# Editing a helical minibinder against a Bacillota NAD(+) diphosphatase

The starting design was a 64-residue minibinder with two helices, modelled against NAD(+) diphosphatase from Bacillota.

Target sequence: MKYCSECGTKLIEKECGIDGLVPYCPTCKQFRFPMFNSAISTIIFNPTKDKILLIKQYGKDFNVLVAGYITKGENAKETLIREIKEEVNLNVVDYTYNDNEYYQPSNTLMHNYAVVVDSEDFKLTNEVDEAHWYSIEEARKEIKQGSLAHSFLERYLKKQH

Starting design: NDEDFNYEEYYADQFHESFNRFFDSLDLDGLSDEDKIRLRRFLHRGMYEEFEKELRKLLFQGIQ

Modelled complex:
């Protein structure tokens, strides 16, 4: 980023010991190290683990995973529990880390989890347009093809053999 | 559209170029250099926090 996130002054490059040239705000008199966002996404299984929940959001006609930013001070476990409750009103009873990926267009490190919820009986909130349970093979086809969500699903399923 | 292009930084830079044109257009000759800096930080914080929050929300909608 070319500008100071605290005051908007154009950054210069300044020597920072062994780190070499680092962006520096001459107004704040501080180095501005590169930053990025952290988020989670969740492959949600029903209690018997034979179905996956997919959602549609923001008026878009494709299926994705329940996901959200990790807010300051929140652990990823807290985030996935909160997001699933807020978006589909389900309770997490188990979770397993799958994989992560830096998604450059949004400057975000996405952490993916497989989770098990205690019921199939979701309740949509105003953040979610549609939600549907799919068999695992249906979910592989119905998820937005070629998406990051699709990639995480395939990585997880490959590990389960 | 381009998975190798950082849209967050691109739009943040666009915001800041406009912010700096706006701030530089103000007639602040009656303020000390320190008071100009305080005003800059105040205006930047008030405008950029809301911009960044909404931008991150909109870009998150496209992640998956």
């Amino acid at each position: 980023m070319k500008y100071c996130s605290e005051c908007g002054t154009k950054l210069i490059e300044k020597e920072c010991g062994i780190d070499g040239l680092v962006p520096y705000c001459p107004t704040c008199k501080q180095f501005r190290f590169p930053m990025f966002n952290s988020a989670i996404s969740t492959i949600i299984f029903n209690p018997t683990k034979d179905k996956i929940l997919l959602i549609k959001q923001y008026g878009k006609d494709f299926n994705v995973l329940v996901a959200g930013y990790i807010t300051k001070g929140e652990n990823a476990k807290e985030t996935l529990i909160r997001e699933i409750k807020e978006e589909v009103n389900l309770n997490v009873v188990d979770y397993t880390y799958n994989d992560n990926e830096y998604y450059q267009p949004s400057n975000t490190l996405m952490h993916n989890y497989a989770v098990v919820v205690d019921s199939e009986d979701f309740k949509l909130t105003n953040e979610v347009d549609e939600a549907h349970w799919y068999s695992i093979e249906e979910a592989r086809k119905e998820i937005k093809q070629g998406s990051l969500a699709h990639s995480f699903l395939e990585r997880y399923l490959k590990k389960q053999h | 559209n381009d998975e190798d292009f950082n849209y967050e930084e691109y739009y943040a830079d666009q915001f800041h170029e406009s912010f700096n044109r706006f701030f530089d257009s103000l007639d602040l000759d009656g303020l000390s250099d320190e008071d100009k800096i305080r005003l800059r930080r105040f205006l930047h914080r008030g405008m950029y926090e809301e911009f960044e929050k909404e931008l991150r929300k909109l870009l998150f909608q496209g992640i998956q």

The middle of binder helix 1 and the early part of helix 2 lay against the target's N-terminal loop. The binder's own N-terminal region met target Q104 to N107, while the end of helix 2 rested on strands bearing target Y69, Y103 and M110.

All structures and outcomes here were computed by prediction, and none was tested experimentally. Each design was compared with the parent sequence, the best found up to that point. Residues belong to the binder unless marked as the target's.

## I37A, R41F and Q64S

I37 packed on target T27, and R41 grazed the same loop region. Q64 lay against target V64, L65 and A149, with hydrogen bonds involving L65 and S147. Replacing all three was computed to be strongly unfavorable. No reliable pose emerged, so the loss could not be traced to one edit.

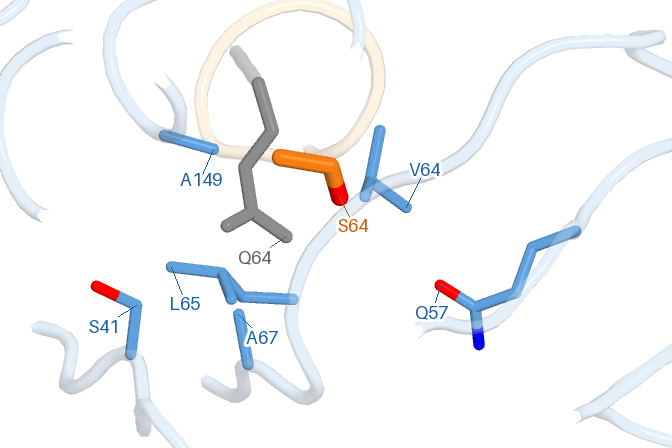
Q64S near target V64, L65 and A149, with the old side chain gray, the new one orange and target residues blue. Throughout, dashed lines are the polar contacts of just the one model drawn; the text goes by what most predictions agree on, which may be fewer bonds.

## A12Q and E17Y

In helix 1, A12 brushed target M1 and E17 packed on target Y3. The pair of edits was expected to reduce affinity greatly, and the binder could not be placed with confidence. Both side chains grew, so crowding was a possible cause.

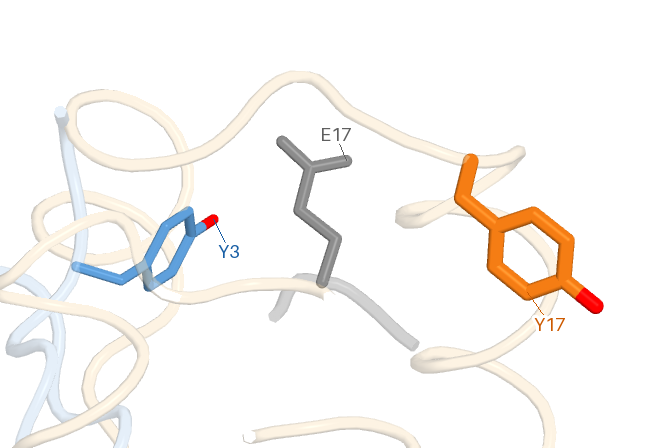
E17Y beside target Y3.

## F5D and N6D

F5 and N6 made only glancing contact around target Q104 and P105. The double aspartate design was computed to be highly unfavorable and had no dependable pose. Extra negative charge may have unsettled an already acidic stretch of the binder.

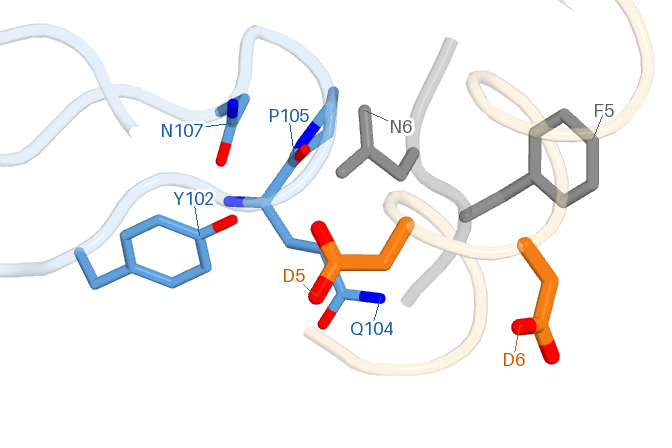
F5D and N6D near target Y102, Q104, P105 and N107.

## E3D, Y7F and Q61E

E3 skimmed target Q104 and P105, Y7 packed on target P105 and shared a backbone hydrogen bond with it, and Q61 rested on target Y58. Predicted affinity hardly moved, and the parent sequence stayed. Each new residue kept those contacts, suggesting that the Y7 hydroxyl was dispensable.

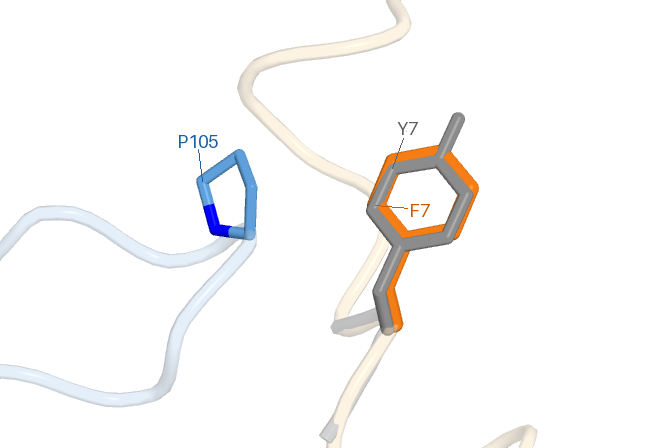
Y7F against target P105.

## R41S, Q61P and I63F

R41 was peripheral, Q61 leaned on target Y58, and I63 nestled among target Y103, S106, T108 and M110. A large reduction in affinity was expected for this design, whose placement was uncertain. Proline could have distorted helix 2, or phenylalanine could have fitted poorly at position 63.

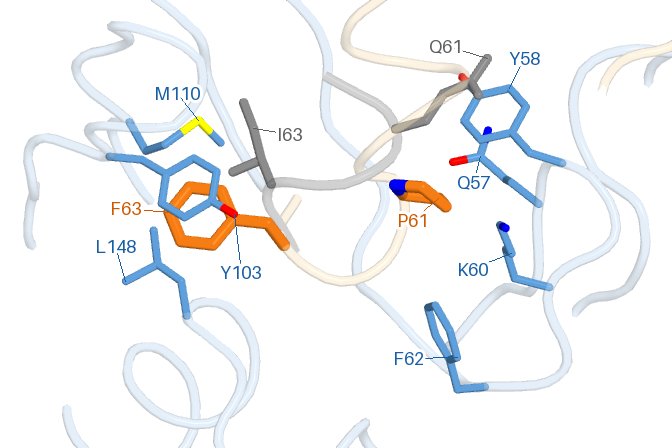
Q61P and I63F near target Y58, Y103 and M110.

## Y7F and R40L

Y7 sat on target P105, while R40 donated a hydrogen bond to the backbone of target C7. These edits were computed to be very unfavorable, leaving no trustworthy pose. Because Y7F had been tolerated earlier, suspicion fell on R40L, whose side chain cannot form hydrogen bonds.

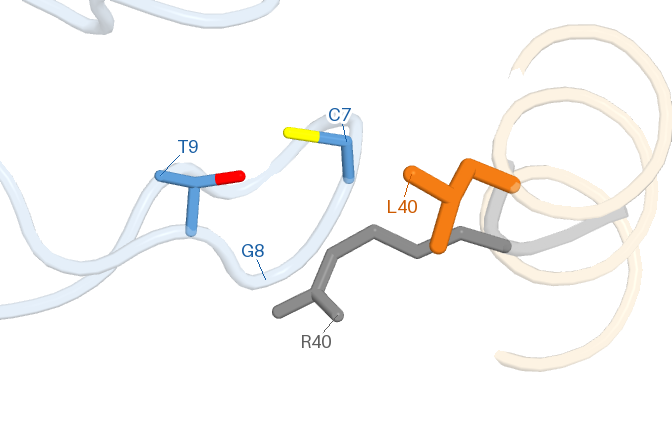
R40L beside target C7, G8 and T9.

## E8Y and R56K

E8 hydrogen-bonded to target N37, packed on target N107 and paired with the backbone of target P105. R56 engaged target N37 and Y69. The design was expected to enhance affinity and became the parent sequence.

Y8 gave up the bond to target N37 but kept the other contacts and added packing on target S106. K56 reproduced the arginine's contacts, and A12 settled onto target M1. The ring's broader surface was a plausible source of the gain, although the edits were not separated.

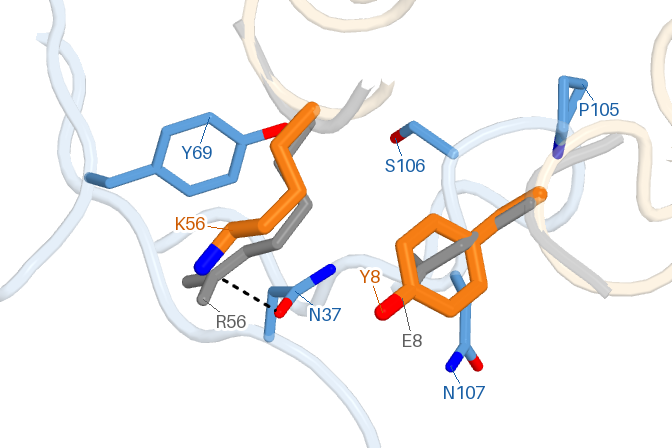
E8Y and R56K with target N37, Y69, P105, S106 and N107.

## Y7L, Y48N and F60T

Y7 packed on target P105, Y48 grazed target M1 and S5, and F60 covered target A67, G68, Y69 and M110. Together the edits were computed to be strongly unfavorable. L7 preserved its contacts, but T60 reached only target Y69. A small polar residue probably left bare the strand surface that the ring had covered.

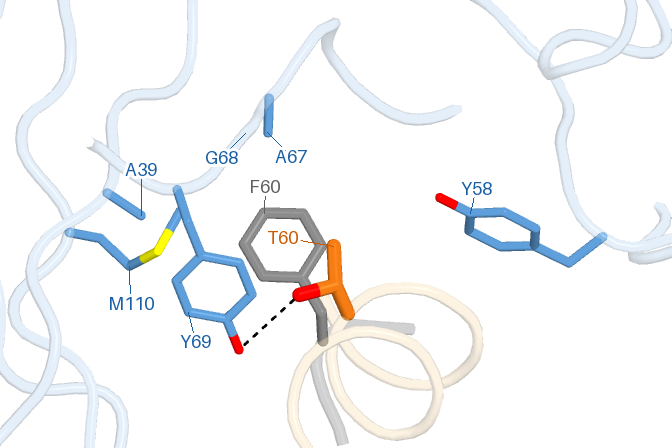
F60T near target A67, G68, Y69 and M110.

## D4G, F19M and F60Y

D4 hydrogen-bonded through its backbone to target Q104, F19 brushed target C7, and F60 spanned the patch around target G68. Affinity was expected to fall sharply.

G4 kept its bond, and M19 had no persistent target contact. Y60 hydrogen-bonded to the backbone of target A67 and touched target Y58, but left target G68 and M110. The hydroxyl may have displaced the ring, though the other edits could also have destabilized the binder.

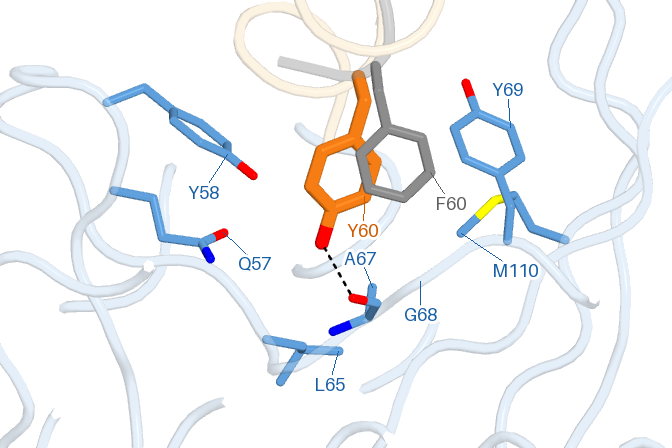
F60Y among target Y58, A67, G68, Y69 and M110.

## E3P, D4N and I63M

E3 and D4 bordered target Q104, and I63 packed on target Y103, S106, T108 and M110. This combination was computed to be favorable, and all three edits were carried forward.

P3 and N4 kept the earlier contacts. M63 exchanged target S106 for Y69, while F60 lost target M110 and Q64 gained a backbone bond with target L148. Flexible methionine may have fitted the hollow better, but removing two acidic residues could also have helped.

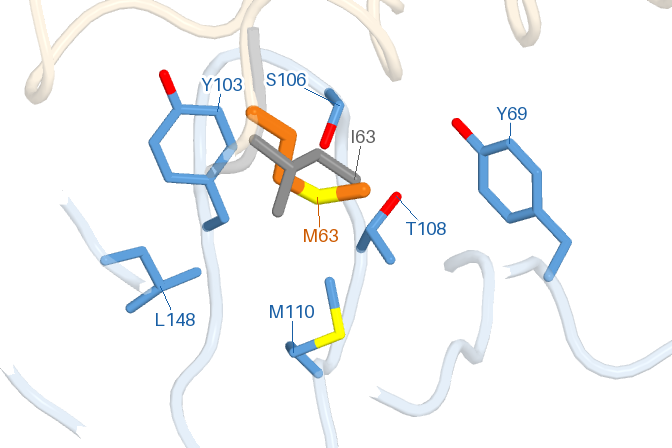
I63M among target Y69, Y103, S106, T108 and M110.

## D33E and G62M

D33 had no lasting target contact, and G62 hydrogen-bonded through its backbone to target Y103. Expected to enhance affinity, the design became the new parent sequence. The contacts did not explain this: neither position gained any, and Q64 lost its bond with target L148. Both new residues favor helices more than the old ones, so they may have steadied helix 2.

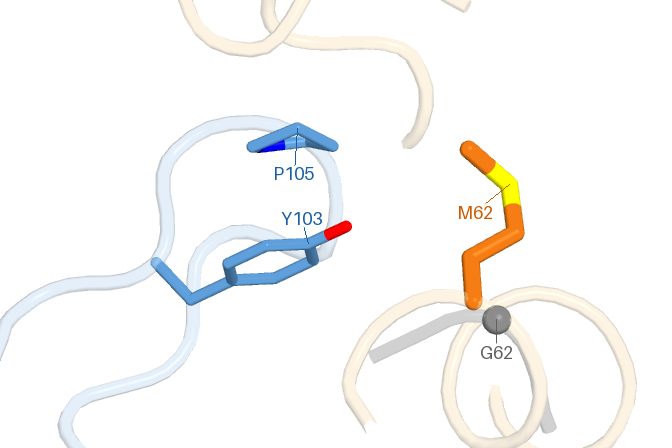
G62M beside target Y103 and P105.

## R41K and Q61E

R41 lightly touched target E6, C7, T27 and C28, and Q61 packed on target Y58. The edits were computed to be roughly neutral and were not retained. K41 remained peripheral and E61 still met target Y58, consistent with some latitude at both positions.

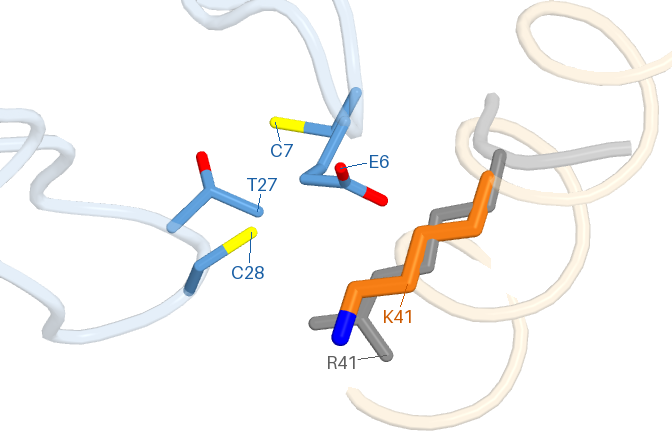
R41K near target E6, C7, T27 and C28.

## A12W, D13Q and M63Y

A12 packed on target M1. D13 lay on target K2 and Y3, hydrogen-bonding to the former's backbone, and M63 occupied the hollow lined by target Y69, Y103, T108 and M110. The computed effect was unfavorable.

W12 still met target M1, but Q13 only grazed target Y3, and Y63 packed on target Y103 alone. N4 and Y7 also lost their bonds to target Q104 and P105. Weaker anchoring at several sites probably contributed.

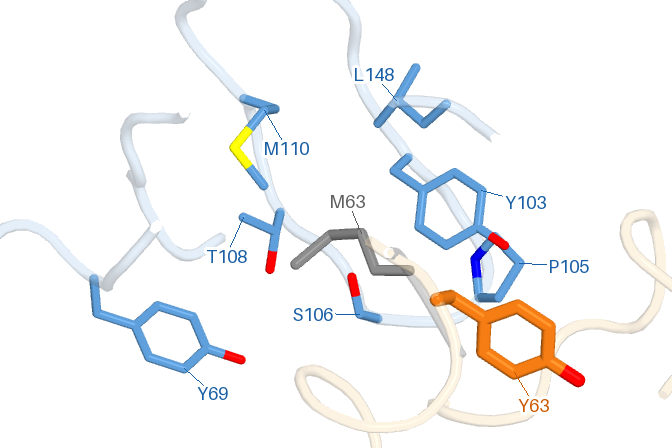
M63Y near target Y69, Y103, T108 and M110.

## E17L, H44G and Q64N

E17 packed on target Y3, and Q64 engaged target Q57 and V64. H44 lay along target S5 through G8 and hydrogen-bonded to the backbone of target E6. This design was expected to reduce affinity substantially.

L17 and G44 made only faint contact, while N64 kept target V64 and bonded to the backbone of target L65. Losing the imidazole was a likely cause, since glycine offers neither its surface nor its polar groups.

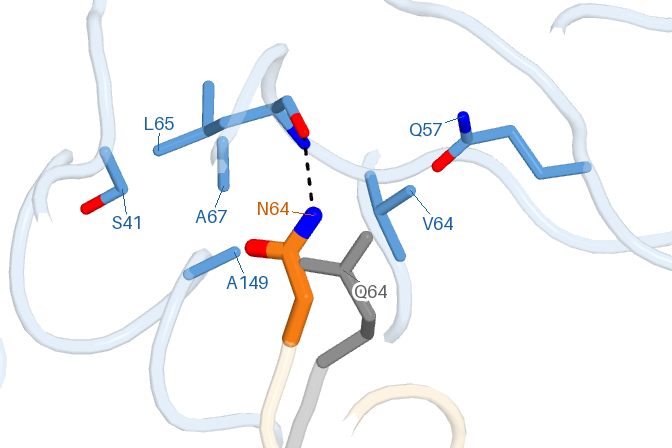
Q64N near target Q57, V64 and L65.

## R40L, H44Q and M63Y

R40 and H44 hydrogen-bonded to the backbone of target C7 and E6, respectively, and M63 filled its hollow. The three edits were computed to be strongly unfavorable.

L40 lost its bond. Q44 bonded to the backbone of target C7 but no longer packed on target S5 or E6, and Y63 lay on target Y103 and P105. The binder appeared to have loosened its hold on both the loop and the strands.

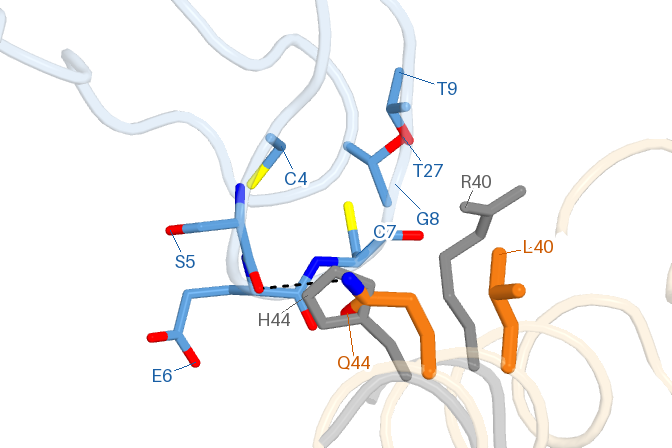
R40L and H44Q along target S5, E6, C7 and G8.

## P3I and K56M

P3 skirted target Q104 and P105. K56 packed on target N37 and Y69, with its backbone bonded to the latter. Little change in affinity was expected, so the parent sequence remained. Both replacements kept these contacts, implying that position 56 did not require a positive charge.

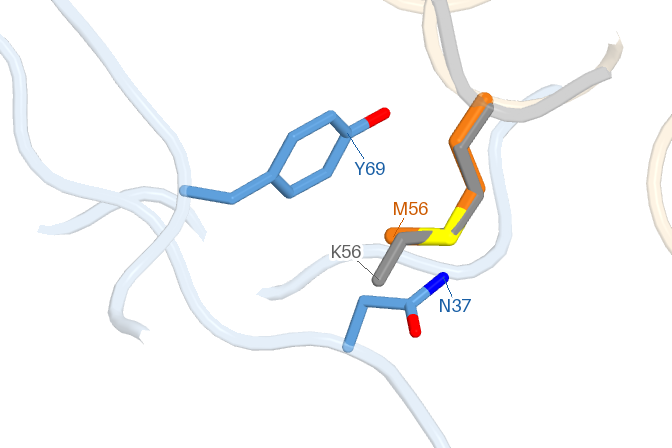
K56M against target N37 and Y69.

## K56F and M63F

K56 rested on target N37 and Y69, next to the hollow holding M63. Introducing phenylalanine at both positions was expected to reduce affinity. F56 preserved the lysine's contacts, whereas F63 left target Y69, T108 and M110 to lie on target Y103 and P105. M62 also lost its bond to target Y103. Like tyrosine, the rigid ring seemed unable to sit where methionine had.

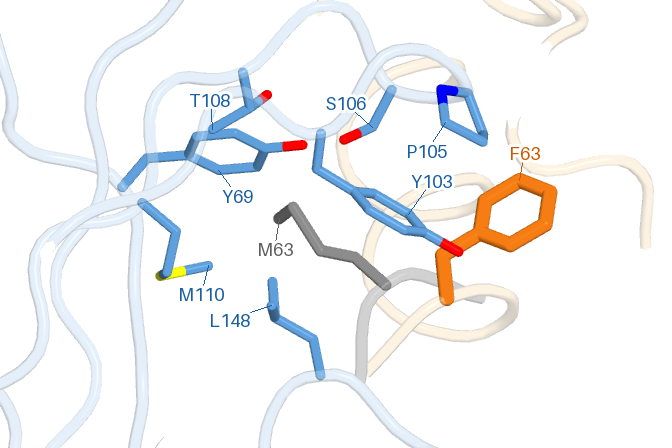
M63F near target Y69, Y103, P105, T108 and M110.

## What the predictions favored

The best design combined E3P, D4N, E8Y, D33E, R56K, G62M and I63M. It had a confidently modelled interface and was computed to be far more favorable than the starting design.

Final design: NDPNFNYYEYYADQFHESFNRFFDSLDLDGLSEEDKIRLRRFLHRGMYEEFEKELKKLLFQMMQ

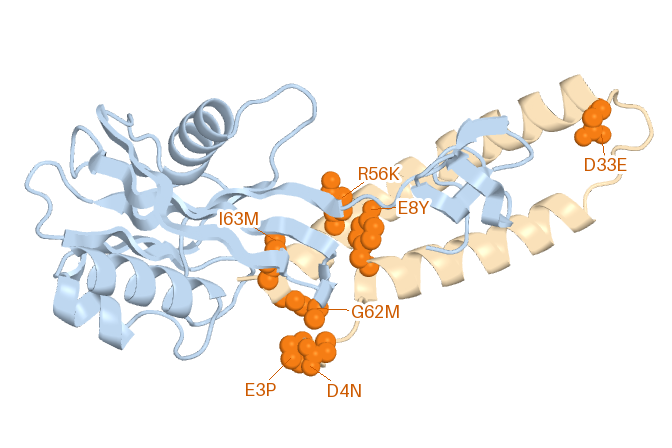
The final complex, with the target pale blue, the binder pale orange and side chains that differ from the start as orange spheres.

Because edits always came in groups, preferences at single positions remained inferences. Along the target's N-terminal loop, the predictions favored D13, R40 and H44, polar side chains able to bond to exposed backbone, with E17 against target Y3. Around target P105, they favored backbone pairing by positions 7 and 8, with tyrosine or phenylalanine at 7 and tyrosine at 8.

On the target's strands, the preferred residues were phenylalanine at 60, lying over target A67 to Y69, and a flexible, nonpolar methionine at 63, followed by glutamine at 64. Position 56 accepted lysine or methionine, and position 61 glutamine or glutamate. The predictions argued against leucine at 40, glycine or glutamine at 44, hydroxyl-bearing replacements at 60, aromatic rings at 63 and paired aspartates at 5 and 6.